Student: The target is the effector-binding domain of a bacterial transcriptional regulator.

Target sequence: MIDTPQIVQTDEQPAAVIHLVVSCAEIVEAMDSAIAEVLSTLAAQGLSPAGPCFSFHRRRPTDTFDFEVGFPVDRPLNPAGRVRMGKLPAAKVARTVYRGGYEGLGTAWGQFCAWIDAEGLNPQDCLWERYVSGPESNPDPATWRTELNRPLVP

Starting minibinder: SEDRERLASLVSALKALVGEVHRRMLERAEDDGEDDDELKEFIEEAAEEASDIFYEMMRLAKRTDDPESRSLLQEAQRLMLLFKMLFARFFR

Here is the predicted structure of the unmutated complex.
């Protein structure tokens, strides 16, 4: 179930990220490895995440997932290994929050994009998800929150 | 313990489910032009089953509360990452 979608103006958010271009077969291990490396790199520099993990897809996924995964930061980091400074953009975005287990995310994206179309909005091909809460914080899927964001063409 | 044995069985079931999703994605990539609706439906069903498995694992791990049970749960959390990412692929 999604919240009523909104149009919001975001501010640029600096982040520590790893850029991945992977197939479906690679995504679980690649994502897990990347998250661990970002967190380890932040810790080694005396930094900590300034917010939840996110994935920013440079284009809509197909059989290839082309995305940056990482964590917002409130201070610059020095690049190390695969970890680089990246960002979530300052942009006009359509935004919603999906509440529930991950099996409902497909329907949530479909409902969200139908709303975007019904409102006559023109989304860009990039998108991002912010994993506000999930299994790591509470076993009940009803408590999980995934923020969905689609930047709009000006 | 019996709870730990059940936890290990649930991890195996979750691994099998992830493996099936992986196999279906590879088959779809080879047949590049086919409608994604059947694949999306399969993944939605798999994700629902995976969530049921994970919820039961969380209940058992809380009850047994030992290092091996926590390790099995951590492995399950990693496997759930697959489902976080897949659904962006299928919207219009």

Tutor: All structures and binding outcomes here are computed predictions, not measurements.

Student: What happens in the first round, with binder leucine 86 to phenylalanine and arginine 89 to histidine?

Tutor: Predicted binding is reduced, so the starting design remains the running best. In the binder's third helix, Leu86 rests on target Phe65, while Arg89 forms a salt bridge with target Asp63 and a hydrogen bond to the Thr62 backbone. Histidine is shorter and mostly neutral, but the variant cannot be placed reliably, leaving the cause uncertain.

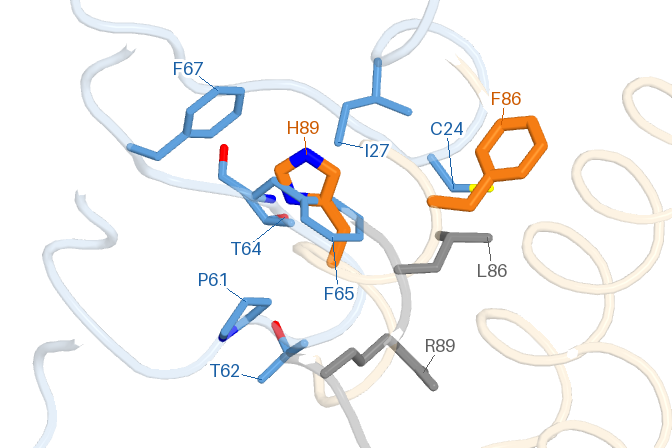
Leucine 86 to phenylalanine and arginine 89 to histidine, overlaid on the earlier pose near target Thr62 and Phe65, with old side chains gray, new ones orange and target residues blue. In every panel, a dashed line is a polar contact in that particular model; a bond that most other predictions lack is treated as absent in the text.

Student: And methionine 80 to tyrosine with alanine 88 to serine?

Tutor: Computed binding goes down sharply. Binder Met80 originally touches target Tyr102, and Ala88 touches target Pro61. Added bulk or polarity might disturb these contacts, though there is no trustworthy pose to tell us.

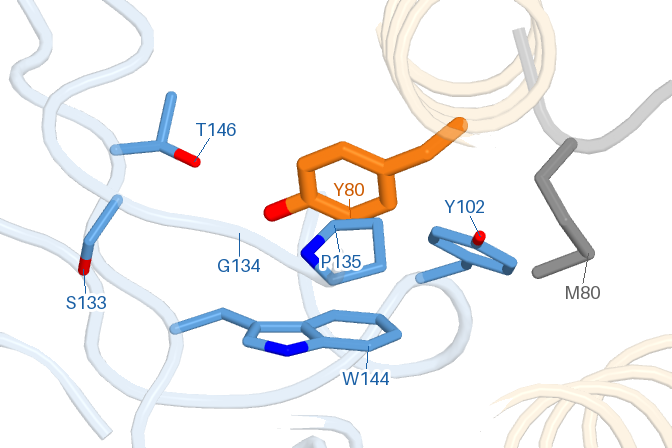
Methionine 80 to tyrosine, near target Tyr102, Pro135 and Trp144.

Student: What about leucine 26 to lysine and leucine 81 to isoleucine?

Tutor: This pair is predicted to boost binding and becomes the running best. Position 26, in the first helix, has no consistent target contact before or after. Position 81 trades target Met31 for Tyr131, so isoleucine's branched shape may suit that aromatic surface, although neither replacement is tested alone.

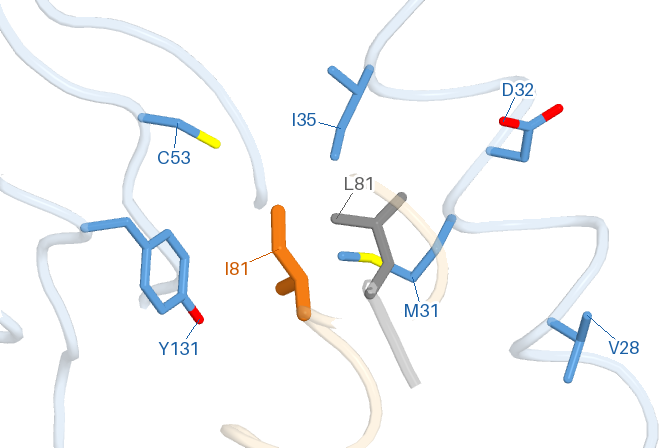
Leucine 81 to isoleucine, near target Met31, Ile35 and Tyr131.

Student: How do alanine 47 to tyrosine and lysine 84 to alanine fare?

Tutor: Predicted binding is improved, and both carry forward. In the second helix, Ala47 only grazes target Glu103, whereas Tyr47 lies against Tyr102 and Glu103 and hydrogen-bonds to the Tyr102 backbone. Binder Ala84 gives up lysine's hydrogen bond to target Thr146 but still meets Tyr102 and Tyr131. The binder shifts, perhaps because the smaller side chain lets it settle differently.

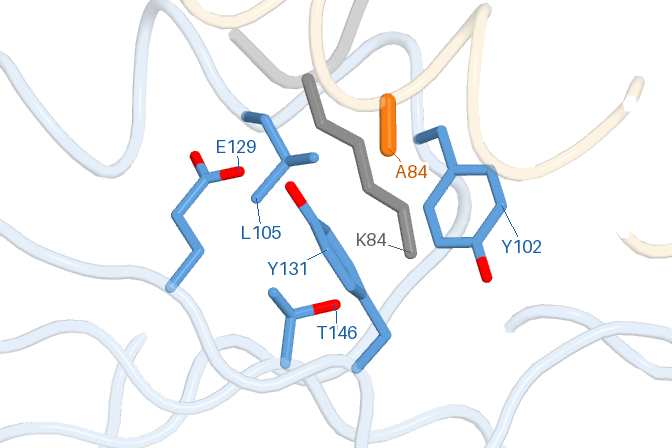
Lysine 84 to alanine, near target Tyr102, Tyr131 and Thr146.

Student: What follows from leucine 79 to isoleucine and arginine 89 to glutamate?

Tutor: They are predicted to destabilize the complex greatly. Binder Glu89 gains a hydrogen bond to target His57 but loses arginine's links to Thr62 and Asp63. A negative charge plausibly sits poorly near that aspartate. Position 79 also loses its faint contact with target Asp32.

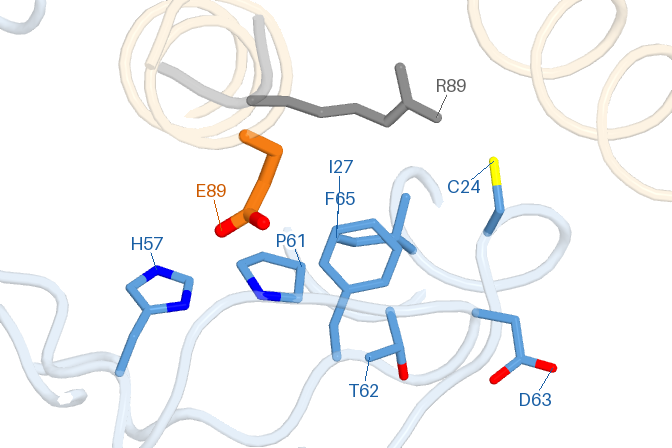
Arginine 89 to glutamate, near target His57, Asp63 and Phe65.

Student: And alanine 84 to asparagine with arginine 92 to tryptophan?

Tutor: That round is predicted to be harmful. At the binder's tail, Arg92 has no regular partner, while Trp92 reaches target His57, Arg60 and Leu127. However, Asn84 leaves the target's Tyr102 and Tyr131 for Leu105 and Gly106, and the pose shifts, rearranging the first helix's contacts. Those changes may outweigh the tryptophan's new packing.

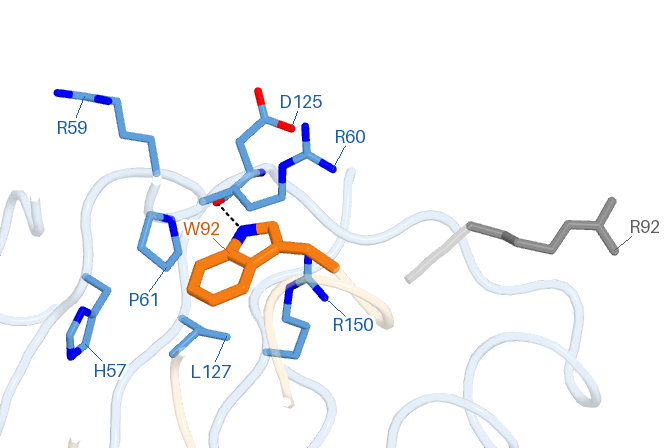
Arginine 92 to tryptophan, near target His57, Arg60 and Leu127, with the old binder overlaid on the new pose.

Student: What do lysine 26 to valine and arginine 89 to threonine do?

Tutor: They are predicted to diminish binding severely. In the running best, Lys26 now touches target Ala25, and Arg89 spans target Cys24, Phe65 and Asp63. Threonine is probably too short to do likewise, but the variant's placement is too uncertain to confirm this.

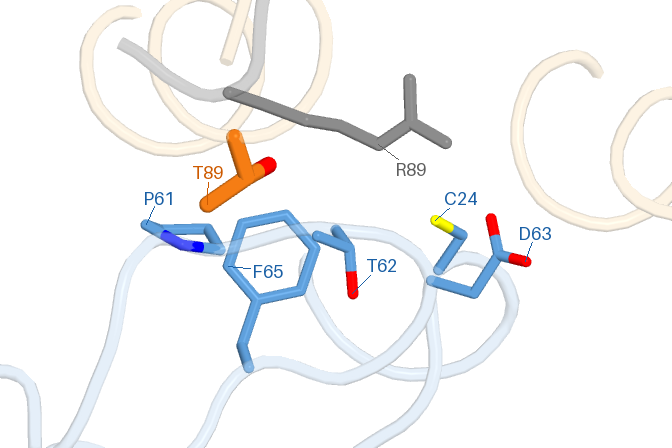
Arginine 89 to threonine, overlaid on the earlier pose near target Asp63 and Phe65.

Student: How about alanine 29 to aspartate and arginine 92 to lysine?

Tutor: Computed binding goes down. The binder adopts a different pose, where Lys92 forms a salt bridge with target Asp117. Position 29, previously just brushing target Ala25, now puts a negative charge near Asp63, and that repulsion may contribute.

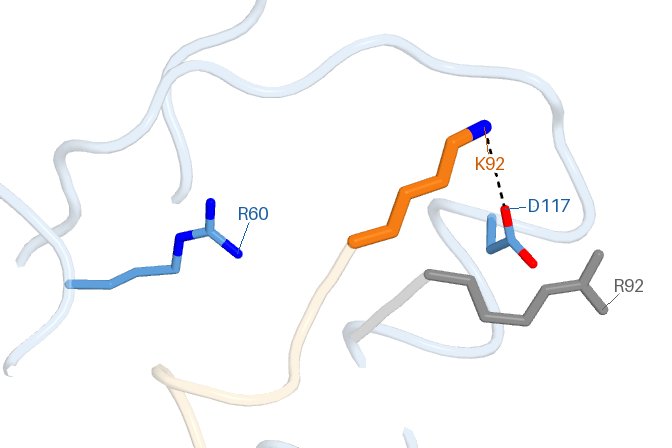
Arginine 92 to lysine, near target Arg60 and Asp117, with the old binder overlaid on the new pose.

Student: And leucine 86 to methionine with phenylalanine 87 to tyrosine?

Tutor: Predicted binding is greatly reduced. The binder sits differently: position 86 moves from target Ile27 to Cys24 and Phe65, and position 87 leaves target Tyr102 and Glu103 for Gly106. Both replacements look conservative, but the original aromatic contact may help orient the helix.

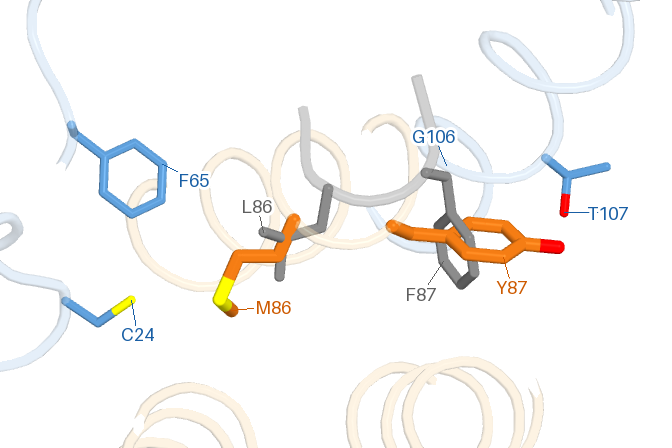
Leucine 86 to methionine and phenylalanine 87 to tyrosine, near target Phe65 and Gly106, with the old binder overlaid on the new pose.

Student: What comes of leucine 79 to arginine and alanine 88 to leucine?

Tutor: They are predicted to stabilize the complex and join the running best. Where Leu79 hardly reaches target Asp32, Arg79 forms a salt bridge. Binder Ala88 makes only glancing contacts, while Leu88 nestles against target His57, Arg60, Pro61 and Trp109. Charge pairing and the filling of spare space could both contribute.

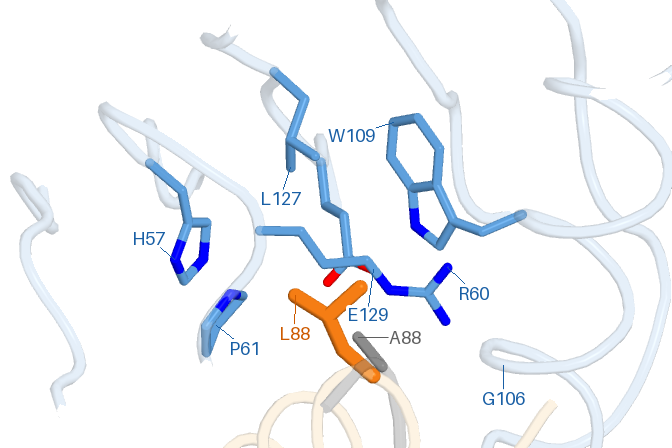
Alanine 88 to leucine, near target His57, Pro61 and Trp109.

Student: What about lysine 26 to leucine and isoleucine 81 to arginine?

Tutor: The pair is predicted to be very harmful. Position 26 touches target Ala25 either way. Binder Arg81 keeps target Tyr131 and gains a salt bridge with Glu136, but loses isoleucine's packing against Ile35 and Cys53. A salt bridge seemingly cannot repay the loss of that nonpolar fit.

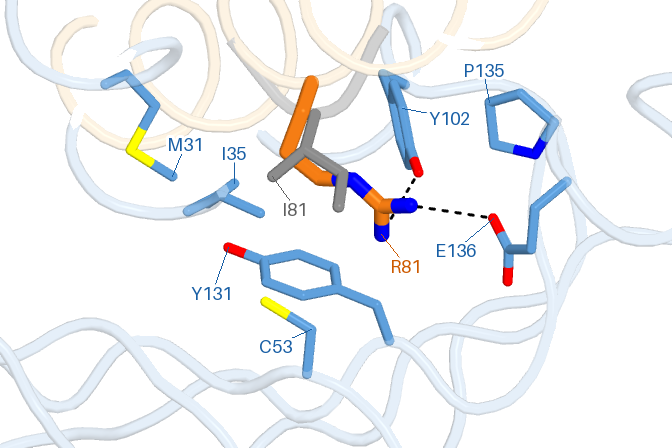
Isoleucine 81 to arginine, near target Ile35, Tyr131 and Glu136.

Student: And methionine 85 to isoleucine with phenylalanine 91 to methionine?

Tutor: Computed binding goes up, making this the running best. Binder Ile85 retains methionine's contacts with target Met31 and Phe67 and adds Ser55 and Phe65, suggesting that a branched side chain fills this largely hydrophobic patch better. In the tail, Met91 exchanges a backbone hydrogen bond to target Arg60 for packing against Arg60 and Trp109. Either replacement could be responsible.

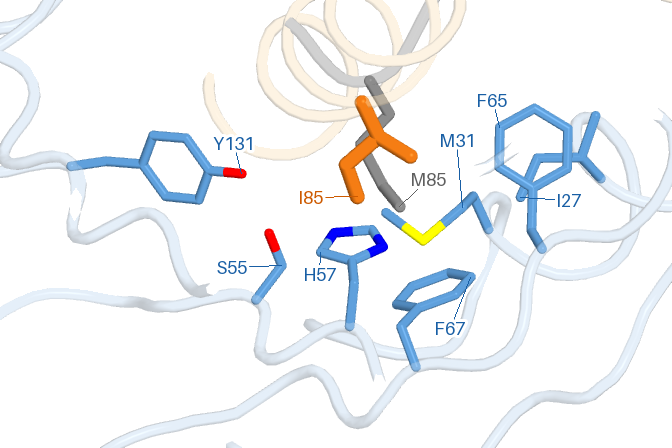
Methionine 85 to isoleucine, near target Met31, Phe65 and Phe67.

Student: How do histidine 22 to arginine and arginine 89 to leucine fare?

Tutor: Predicted binding is essentially unchanged, so the running best stays. Position 22 keeps its contact with target Val28. Binder Leu89 loses the salt bridge and hydrogen bond but preserves packing against target Cys24, Pro61, Thr62 and Phe65, while binder Arg28 picks up the bond to the Thr62 backbone. Much of Arg89's value may therefore lie in its packing.

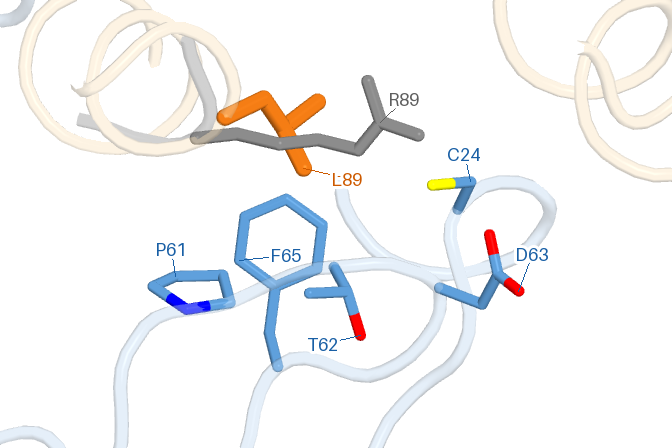
Arginine 89 to leucine, near target Cys24, Pro61 and Phe65.

Student: What happens with valine 21 to aspartate and arginine 89 to histidine?

Tutor: Computed binding falls steeply. Binder His89 keeps target Thr62 and Phe65 but no longer reaches Cys24, Pro61 or Asp63. Binder Asp21 loses valine's light touch on target Val28 and might also unsettle its own helix.

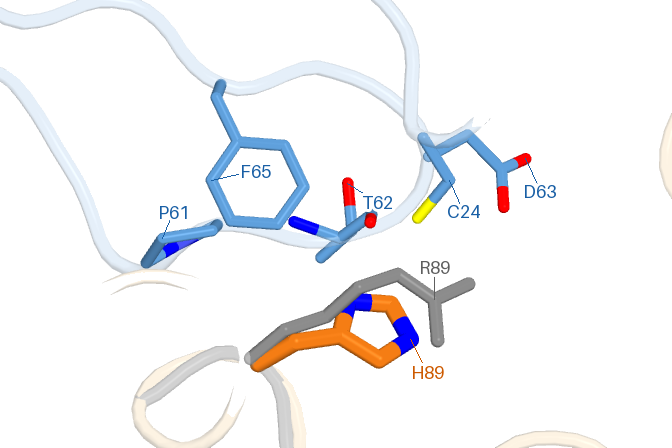
Arginine 89 to histidine, near target Thr62, Asp63 and Phe65.

Student: And alanine 29 to isoleucine with leucine 86 to lysine?

Tutor: These are predicted to diminish binding greatly. Position 29 moves from target Ala25 to Cys24, position 86 moves from target Ile27 to Val28, and binder Arg89 loses some packing. Placing lysine's charge against such nonpolar residues is a likely cost.

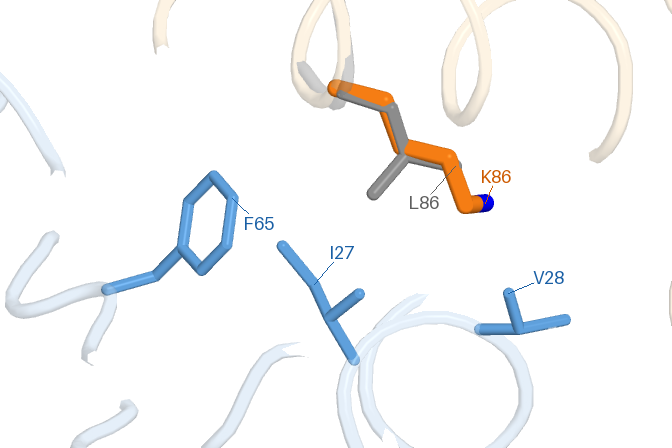
Leucine 86 to lysine, near target Ile27, Val28 and Phe65.

Student: What about valine 21 to glycine and arginine 78 to glycine?

Tutor: This round is predicted to destabilize the complex strongly. Binder Arg78 lies across target Ile35 and Ala36, whereas glycine scarcely reaches Ile35, and position 21 loses its slight contact with target Val28. Glycine also tends to loosen helices, which may compound the loss.

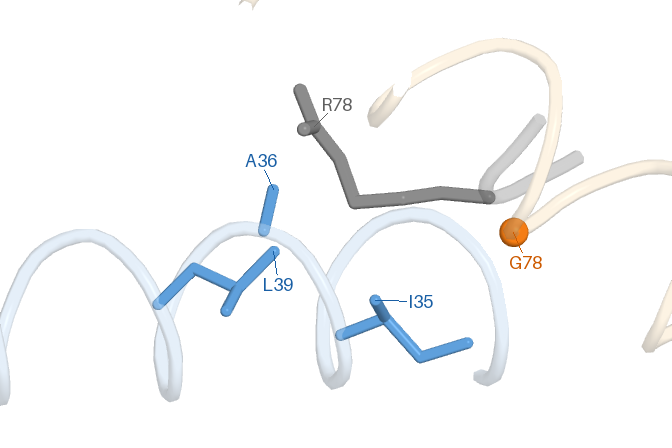
Arginine 78 to glycine, near target Ile35, Ala36 and Leu39.

Student: How about tyrosine 55 to alanine and arginine 92 to asparagine?

Tutor: They are predicted to be harmless but offer no gain, so neither is kept. Position 92 bonds to target Gly106 backbone to backbone with either side chain. Binder Ala55 gives up tyrosine's hydrogen bond to target Pro139 and its packing against Trp144. The contacts do not explain why that costs so little.

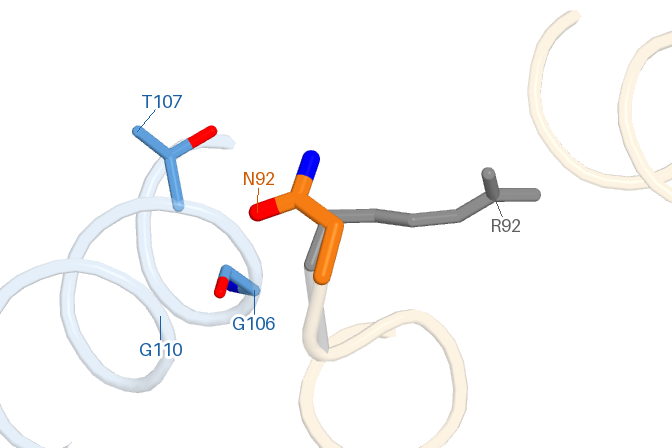
Arginine 92 to asparagine, near target Gly106, Thr107 and Gly110.

Student: And valine 21 to proline with arginine 89 to methionine?

Tutor: Predicted binding is reduced. Of arginine's target partners, Met89 keeps only Phe65, so hydrophobic character alone does not seem to secure the fit. Binder Pro21 loses touch with target Val28 and may distort the first helix.

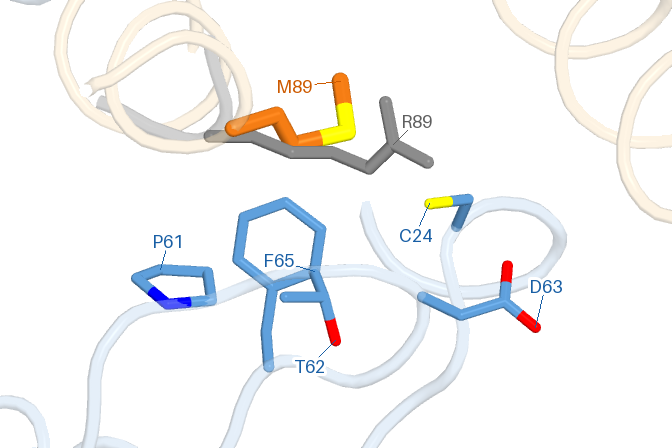
Arginine 89 to methionine, near target Pro61, Asp63 and Phe65.

Student: Which design is best overall?

Tutor: The one from round twelve, whose predicted binding is greatly improved over the start. It carries Lys26, Tyr47, Arg79, Ile81, Ala84, Ile85, Leu88 and Met91.

Final sequence: SEDRERLASLVSALKALVGEVHRRMKERAEDDGEDDDELKEFIEEAYEEASDIFYEMMRLAKRTDDPESRSLLQEAQRRMILFAILFLRFMR

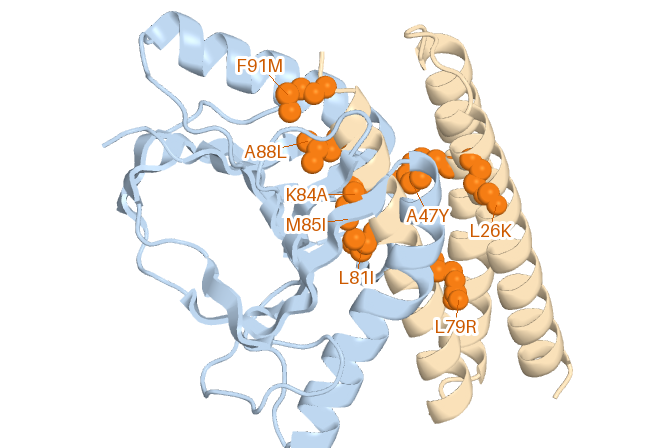
The final complex, with the target pale blue, the binder pale orange and side chains that differ from the start as orange spheres.

Student: What does this target want from a binder?

Tutor: The predictions favor a mostly nonpolar face on the third helix, though paired replacements make each position's role an inference. Branched hydrophobic side chains suit position 81 against target Ile35 and Tyr131, position 85 against target Met31, Phe65 and Phe67, and position 88 against target Pro61 and Trp109. Alongside them go a small residue at 84 and leucine at 86.

Around that core, they favor binder Tyr47 and Phe87 against target Tyr102 and Glu103, binder Arg78 across target Ile35, and binder Arg79 paired with target Asp32. Position 89 appears to need a side chain covering target Cys24, Pro61 and Phe65, as arginine or leucine can. Binder positions 55 and 92 look more tolerant.

The predictions disfavor charges at binder positions 81 and 86, acidic residues near target Asp63, and glycine or proline within the helices.